# Minibinder interface with a Sulfobacillus acidophilus GCN5-related N-acetyltransferase

Target sequence: MTAAPVTIRPAVIRDWPAVSELWRALDEWHASFRPDLFPMSDVVEPRSVYRSALEDPDAWIGVAEQTGTIVGSVEIMIHELGWPGTRWRQQWALLVRLYVRPEVRGQGIGRRLFEAARNWASDRGVRQMLWLVWNQEASRFYRGLGAETMGEVQHLRWD

Starting binder, 65 residues: MTTSRQISEQILLAIMLREIIREMKEDGVDLDSPEAKKAIRSMIEEIRNVSDDDDFFNKIKDLLF

The predicted pose of the binder on its target:
Amino acid sequence: MTAAPVTIRPAVIRDWPAVSELWRALDEWHASFRPDLFPMSDVVEPRSVYRSALEDPDAWIGVAEQTGTIVGSVEIMIHELGWPGTRWRQQWALLVRLYVRPEVRGQGIGRRLFEAARNWASDRGVRQMLWLVWNQEASRFYRGLGAETMGEVQHLRWD
Amino acid sequence: MTTSRQISEQILLAIMLREIIREMKEDGVDLDSPEAKKAIRSMIEEIRNVSDDDDFFNKIKDLLF
Repeated sequence: MTAAPVTIRPAVIRDWPAVSELWRALDEWHASFRPDLFPMSDVVEPRSVYRSALEDPDAWIGVAEQTGTIVGSVEIMIHELGWPGTRWRQQWALLVRLYVRPEVRGQGIGRRLFEAARNWASDRGVRQMLWLVWNQEASRFYRGLGAETMGEVQHLRWD
Repeated sequence: MTTSRQISEQILLAIMLREIIREMKEDGVDLDSPEAKKAIRSMIEEIRNVSDDDDFFNKIKDLLF
């Protein structure tokens, strides 16, 4: 038996309830292994913040839809920073969220969401994308997509 | 109140700034020049304006240098 077909598409305003659930699930996922860095919060991102992101020409939210259900989402933004009028004024893409529901993992949905975000940035002339990785499973996923590590942050806690 | 998206965004912007400065130095820019110092201050201020949490921004800035 094969999995039901999945559509990758831009998010729209009616997707907010589902996207909000995915982002809370992502926060829970982060908190499950690093609660010292990712405390759960009672703050729910307002729908107005979501609408602003949908209207921002330098941001993009994509969703994965399977049989009428949103099962994954991705958020990317472009930032410009640097010395104006020089070659050190650069645009980079920042992939700030990527999540796929556990029930549908292993179907390549994460890869397709990632590629859609990268393609969005590429269509805007941006050829470099940066994101944070918090565990080895995520690291293996991104390295499988061709990512290279720029650096590592390590910590030691002492009593 | 700072969300995980805002945390990620601020950290990534700080890393982007550091890489741009490193590239400037590798390309022979005198980082002590008044022009370069002004550009770097301006970039820091741009990153500050993305955050709505000045306390968190200052922690990230102190961590990076």

The site centred on the target's strands, including H79, L81, W92, L94, V96 and L130, with W83, W88 and L132 in neighbouring loops. Binder helix 1 lay across these strands, and helix 2 met the target from L81 to R89. All structures and outcomes described here are a model's predictions and have not been checked by experiment.

Every edit was made in the binder, and each candidate was compared with the parent sequence, the best design up to that point.

## The target's H79 to W92 stretch

The first candidate was L13->F + E35->H. Binder L13 had rested on target H79 and L94, and E35 on target W83. The pair came out behind in the prediction. Both new residues kept the same partners, but binder E9 lost its hydrogen bond to target H79. Neither edit could be blamed individually.

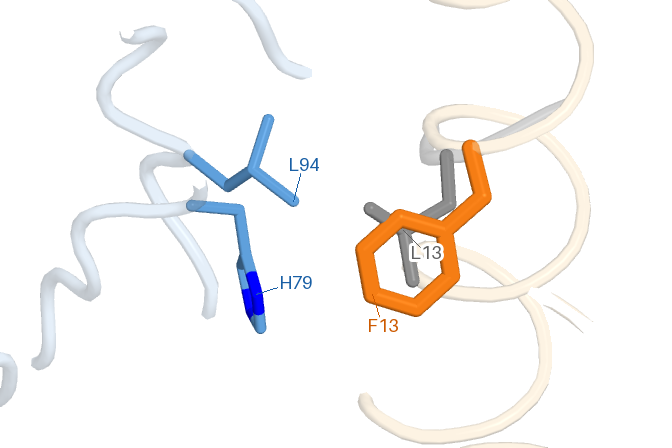
L13->F beside target H79 and L94, with the old side chain in gray, the new one in orange and target residues in blue. The close-ups each come from a single predicted structure, whose polar contacts are dashed; the discussion ignores those that don't recur across predictions.

E35->K reversed the charge of the binder residue lying against target W83. Predicted binding was essentially unchanged, and the parent sequence stayed. Lysine also lay on the ring, suggesting that this contact cared little about charge.

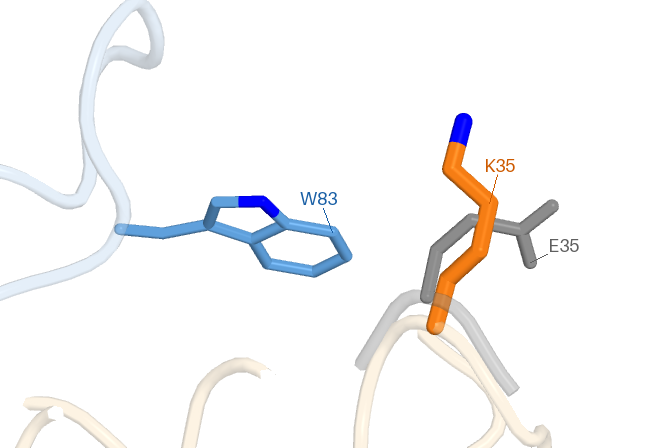
E35->K next to target W83.

M16->A + L63->E changed a methionine touching target L81 and W92 and a helix 3 leucine with no stable target contact. This candidate ranked better and became the parent sequence. A16 still met W92, while binder L13 reached target L81 and I20 reached target Q90. A smaller side chain may have let the helix settle differently, although E63, still off the interface, could also have contributed.

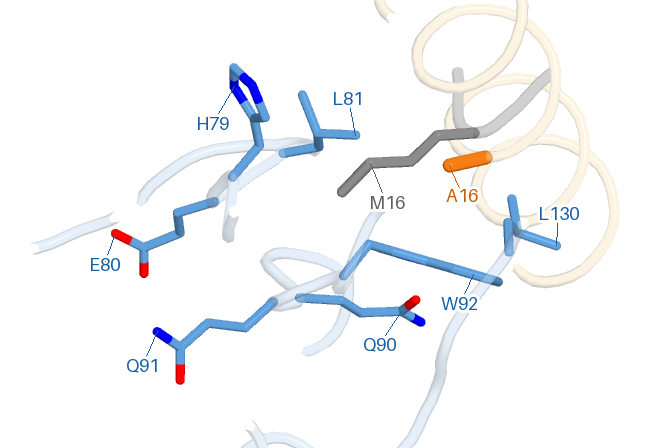
M16->A among target H79, L81, Q90, W92 and L130.

E46->Y replaced a helix 2 glutamate that formed a salt bridge with target R89. Predicted affinity was lower. The tyrosine lay against target H79 and L81 and hydrogen-bonded to H79, which apparently did not make up for the lost charge pair in this parent sequence.

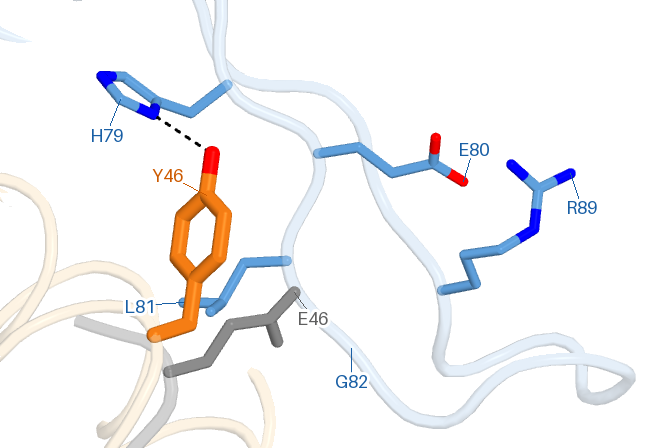
E46->Y near target H79, L81 and R89.

I15->T + E46->Y combined that edit with a change to the isoleucine resting on target L130. The candidate ranked worse. T15 kept the L130 contact, and Y46 again traded target R89 for H79 and L81. The tyrosine alone had produced a similar drop, so the threonine showed no clear effect.

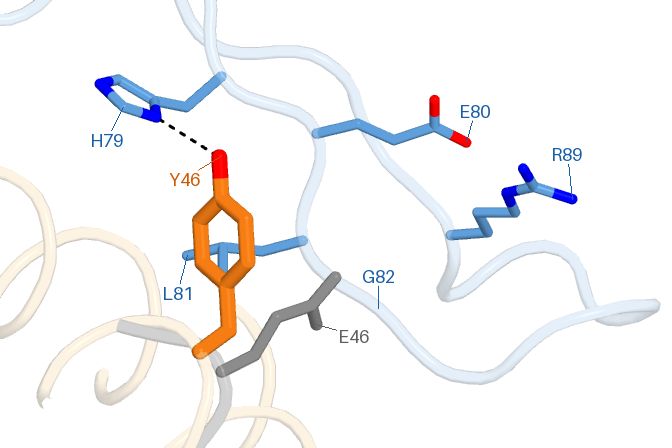
E46->Y, from the I15->T + E46->Y candidate, with target H79, L81 and R89.

## Target E75 and R97, and the surface around L81

In R5->D + L17->K, the binder arginine had lain against target E75, M77, V96 and R97, close to the like charge of R97. L17 had only grazed target L81 and G82. Predicted binding was sharply reduced, and the model could not place the binder reliably. Aspartate may have been repelled by E75, or lysine may have been unwelcome beside the hydrophobic L81.

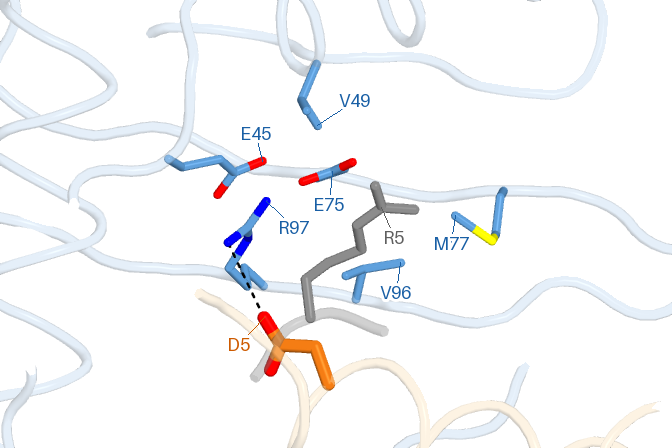
R5->D with target E75, M77, V96 and R97.

E46->M put a flexible, nonpolar side chain in place of the binder's salt bridge to target R89. It came out far behind in the prediction. Methionine only brushed target E80 and L81, and binder E35 and M43 lost contact with target W83. The likely cost was giving up a polar interaction with nothing to replace it.

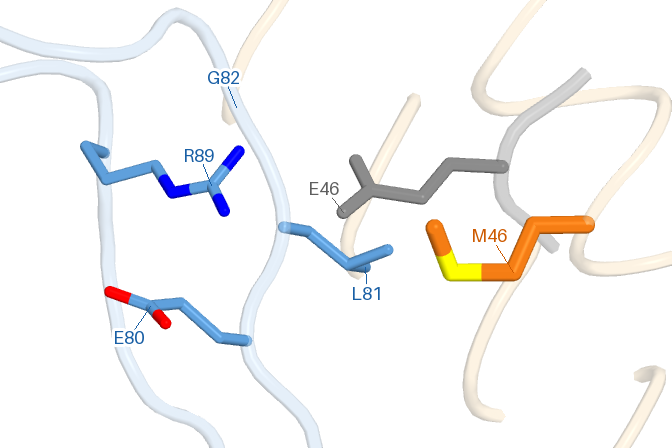
E46->M near target E80, L81 and R89.

E19->I changed a binder glutamate that lay on target W92. Predicted affinity was higher, and the edit was carried forward. Isoleucine kept that contact, binder I20 joined it on W92, and binder A36 and M43 regained target W83 and L81, respectively. A hydrocarbon side chain probably suited the tryptophan ring better than a carboxylate, which is costly to shield from water.

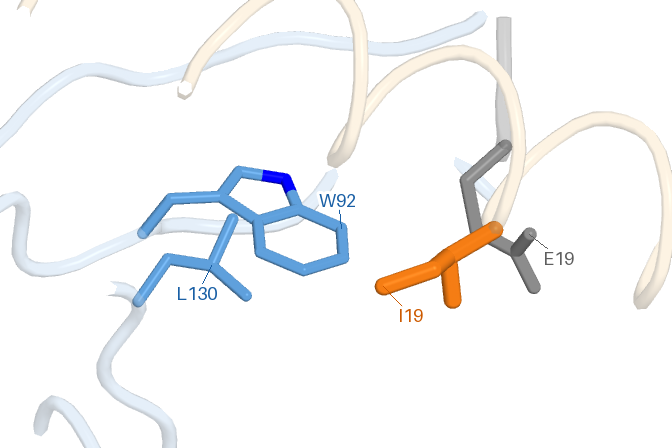
E19->I beside target W92 and L130.

E46->Y + I60->A altered the glutamate touching target L81 and R89, along with a helix 3 isoleucine that had no persistent target contact. The candidate ranked much worse. Y46 again bonded to target H79 and A60 stayed off the interface, but binder I7 and S8 lost target F38 and V96. The drop exceeded that of the tyrosine alone in the earlier parent sequence, so alanine may have weakened the binder's own packing.

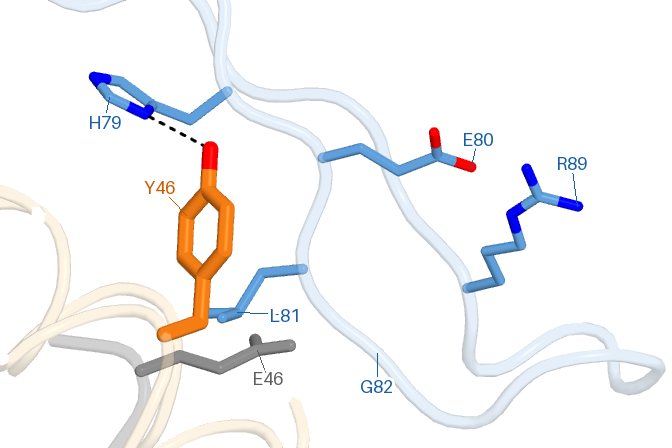
E46->Y, from the E46->Y + I60->A candidate, with target H79, L81 and R89.

## Helix 1 across the target's strands

L13->H made a polar residue of the leucine that touched target H79 and L94. Predicted binding fell steeply. Histidine gained a hydrogen bond to H79 but no longer reached L94, suggesting that nonpolar cover of L94 was worth more than the new bond.

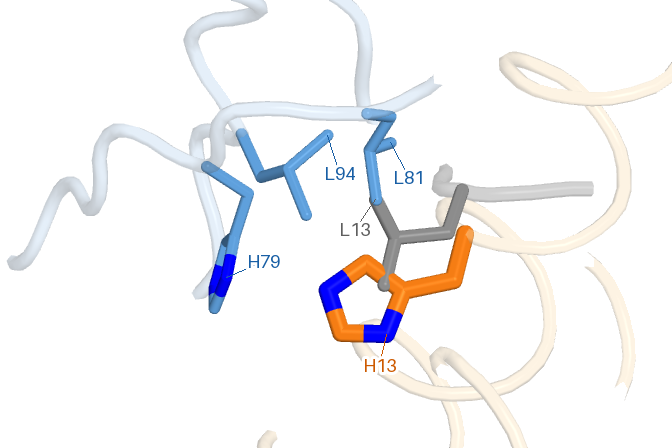
L13->H with target H79, L81 and L94.

L12->I + E23->S changed two helix 1 residues, a leucine seated among target L94, L130, W131 and L132 and a glutamate hydrogen-bonded to target Q90. Predicted affinity was much lower. I12 kept the same partners, whereas S23 lost Q90 and only skimmed target W88. The missing bond was a plausible cause, though isoleucine's branching may also have fitted poorly.

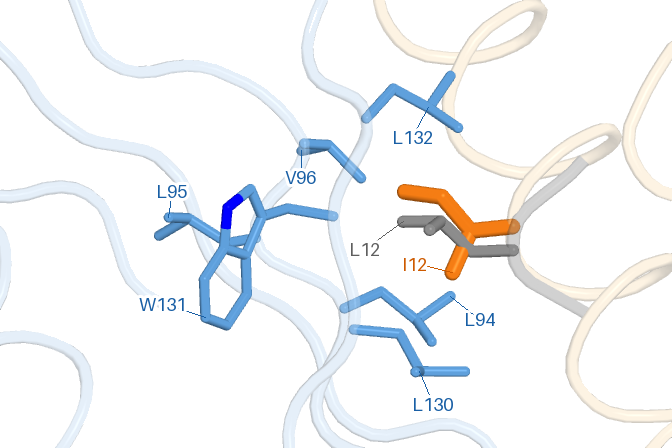
L12->I among target L94, L130, W131 and L132.

I20->R + A36->I enlarged two binder residues, the first resting on target L81 and W92 and the second on target W83. This candidate ranked far worse, and no dependable binding arrangement emerged. A charge between hydrophobic residues or crowding against W83 could each have been responsible.

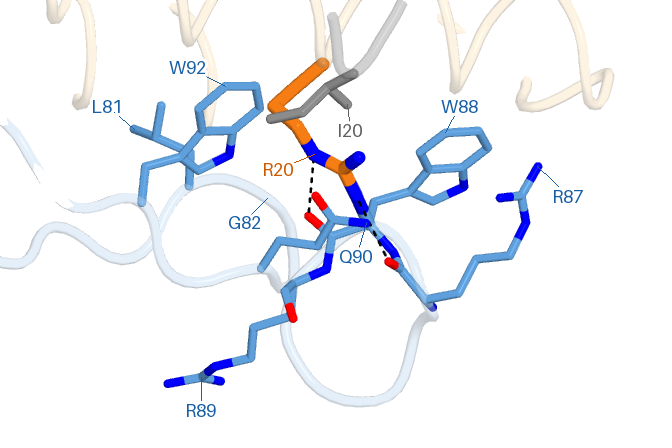
I20->R near target L81, W88, Q90 and W92.

Before R5->Q + I11->Y, binder R5 formed a salt bridge with target E75 and touched M77, V96 and R97, while binder I11 touched target L132. Predicted binding was greatly reduced. Q5 retained only M77, and Y11 kept L132 and added target V153. Loss of arginine's reach and charge would also fit the R5->D result, but neither edit at that position was tested alone.

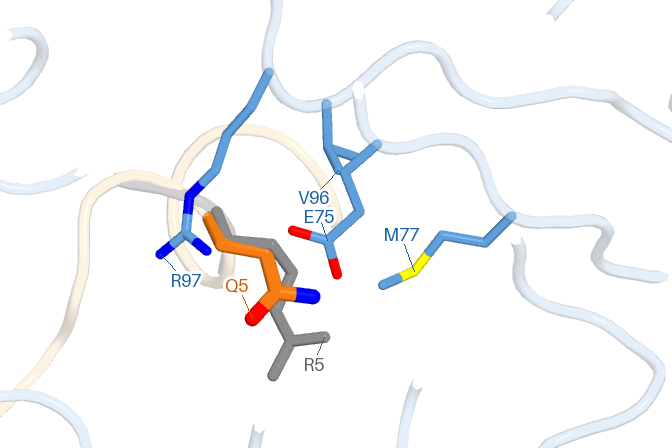
R5->Q with target E75, M77, V96 and R97.

S8->T + I15->T changed a serine against target V96 and an isoleucine that by then hardly reached target L130. The pair came out ahead in the prediction and became the parent sequence. T8 touched both V96 and target L132, T15 met target M150 and V153, and binder S4 gained a hydrogen bond to target H30. The added methyl at position 8 may have filled a small gap, though the gain could not be assigned to either edit.

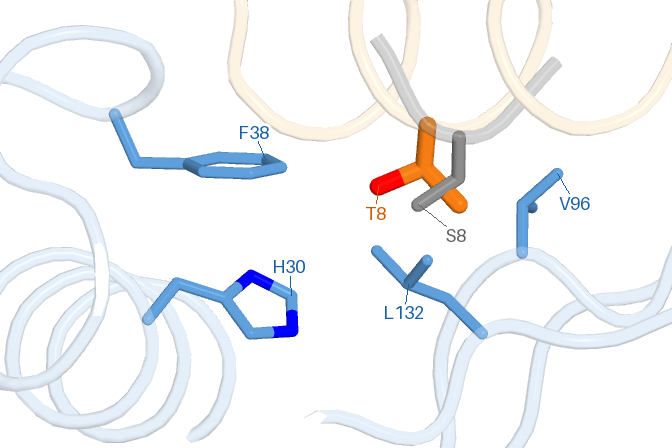
S8->T near target H30, F38, V96 and L132.

## Target R89, Q90 and L94

S42->D + E46->Y changed a binder serine with no lasting target contact and the glutamate that met target L81 and R89. Predicted binding stayed about level, so the parent sequence was kept. Y46 made its usual contacts with target H79 and L81, and D42 made no steady ones. The contacts did not explain why tyrosine was tolerated here; the added negative charge or the newer parent sequence may have compensated.

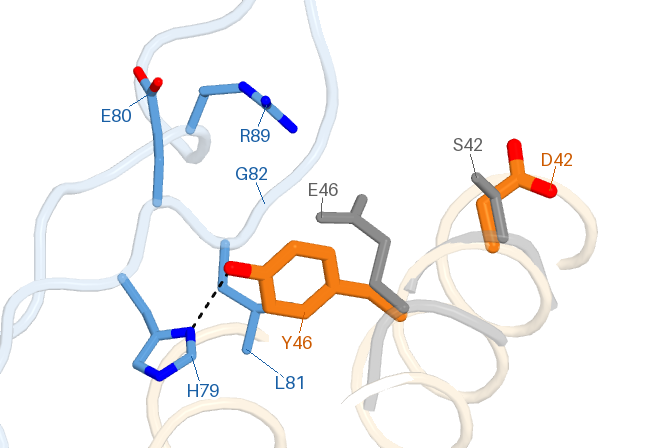
S42->D + E46->Y near target H79, L81 and R89.

L13->F + E23->R replaced the leucine on target H79 and L94 and the glutamate bonded to target Q90. The candidate fell far behind in the prediction. F13 added target L81 and R23 bonded to both Q90 and target Q128, but binder S4 lost its bond to target D27, and binder I11 lost target F38. Reversing the charge near target R87 and R89 may have been unfavorable despite the new contacts.

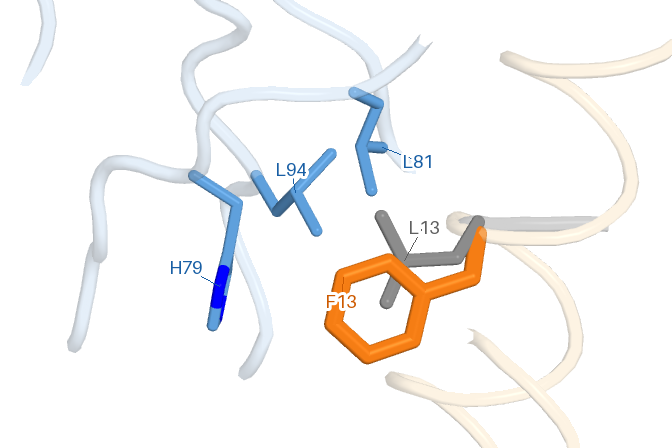
L13->F with target H79, L81 and L94.

L12->T + E63->M changed the leucine among target L94, L130, W131 and L132 and a binder glutamate with no regular target contact. It ranked much worse. T12 lost W131 and L132, while M63 reached target V153. Threonine was probably too small and polar for this patch, and like isoleucine it branches close to the backbone, which suits a helix less well.

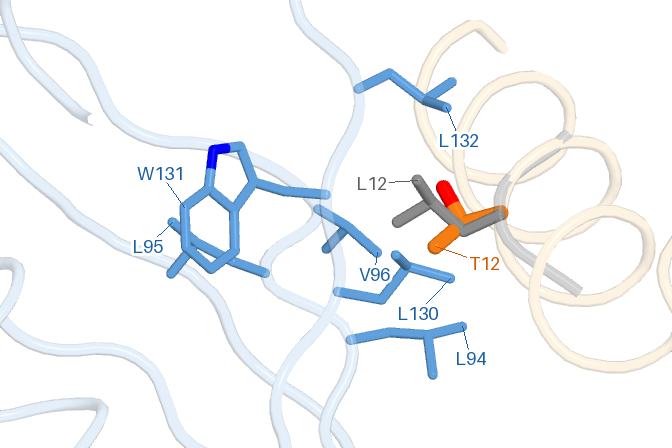
L12->T among target L94, L130, W131 and L132.

L13->F + E46->Q changed the leucine touching target H79 and L94 and the glutamate touching target L81 and R89. Predicted affinity was about the same, and neither edit was kept. F13 again added L81, and Q46 exchanged the salt bridge for a hydrogen bond to the backbone of target G82. That bond may have stood in for the charge pair, or the edits may have offset each other. The result also made E23->R the likelier cause of the earlier large drop.

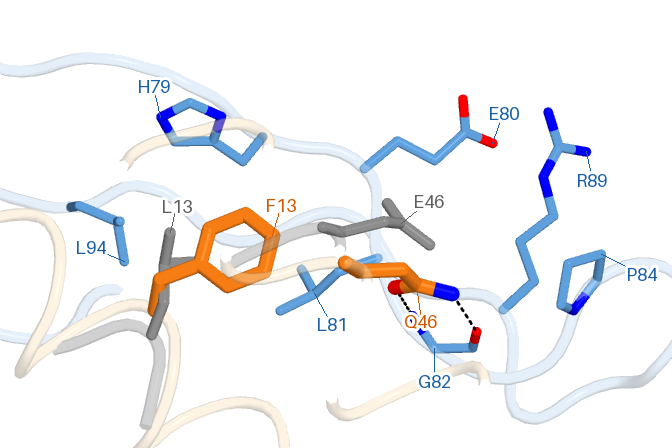
L13->F + E46->Q near target H79, L81, G82, R89 and L94.

## What the predictions favor at this site

The best design carried S8->T + I15->T + M16->A + E19->I + L63->E. It ranked far better than the starting binder, and its interface was predicted with confidence.

Final sequence: MTTSRQITEQILLATALRIIIREMKEDGVDLDSPEAKKAIRSMIEEIRNVSDDDDFFNKIKDELF

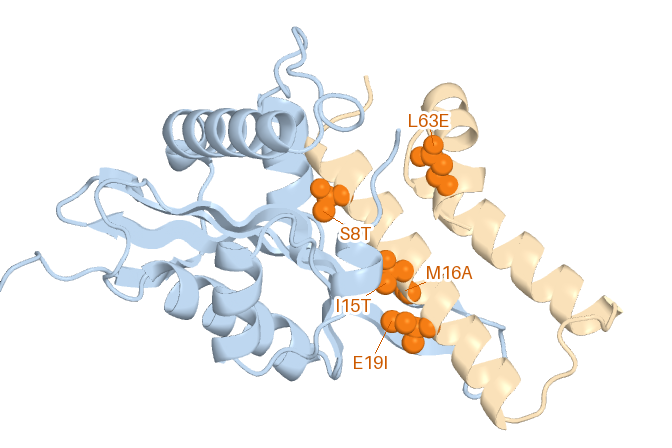
The final complex, with the target in pale blue, the binder in pale orange and side chains that differ from the start as orange spheres.

The predictions favored a largely nonpolar helix 1 face: binder L12 on target L94 and L130 to L132, L13 on target H79 and L94, and I19 and I20 around target W92. The clearest single gain came from replacing the charge at binder position 19 with isoleucine. Small side chains at binder positions 8, 15 and 16 were favored too, though only as parts of paired edits.

Around that face, the predictions favored keeping binder R5 near target E75 and V96, and binder E23 at target Q90. Binder position 46 did best with a polar partner: glutamate paired with target R89, while glutamine and tyrosine broke even only alongside other edits. Binder position 35 accepted either charge.

The clearest edits to avoid were histidine at binder position 13 and methionine at 46. Paired edits also argued against branching near the backbone at 12, positive charge at 17 or 20, extra bulk at 36 and shrinking I60. A new hydrogen bond or contact often failed to improve predicted binding when existing ones were lost.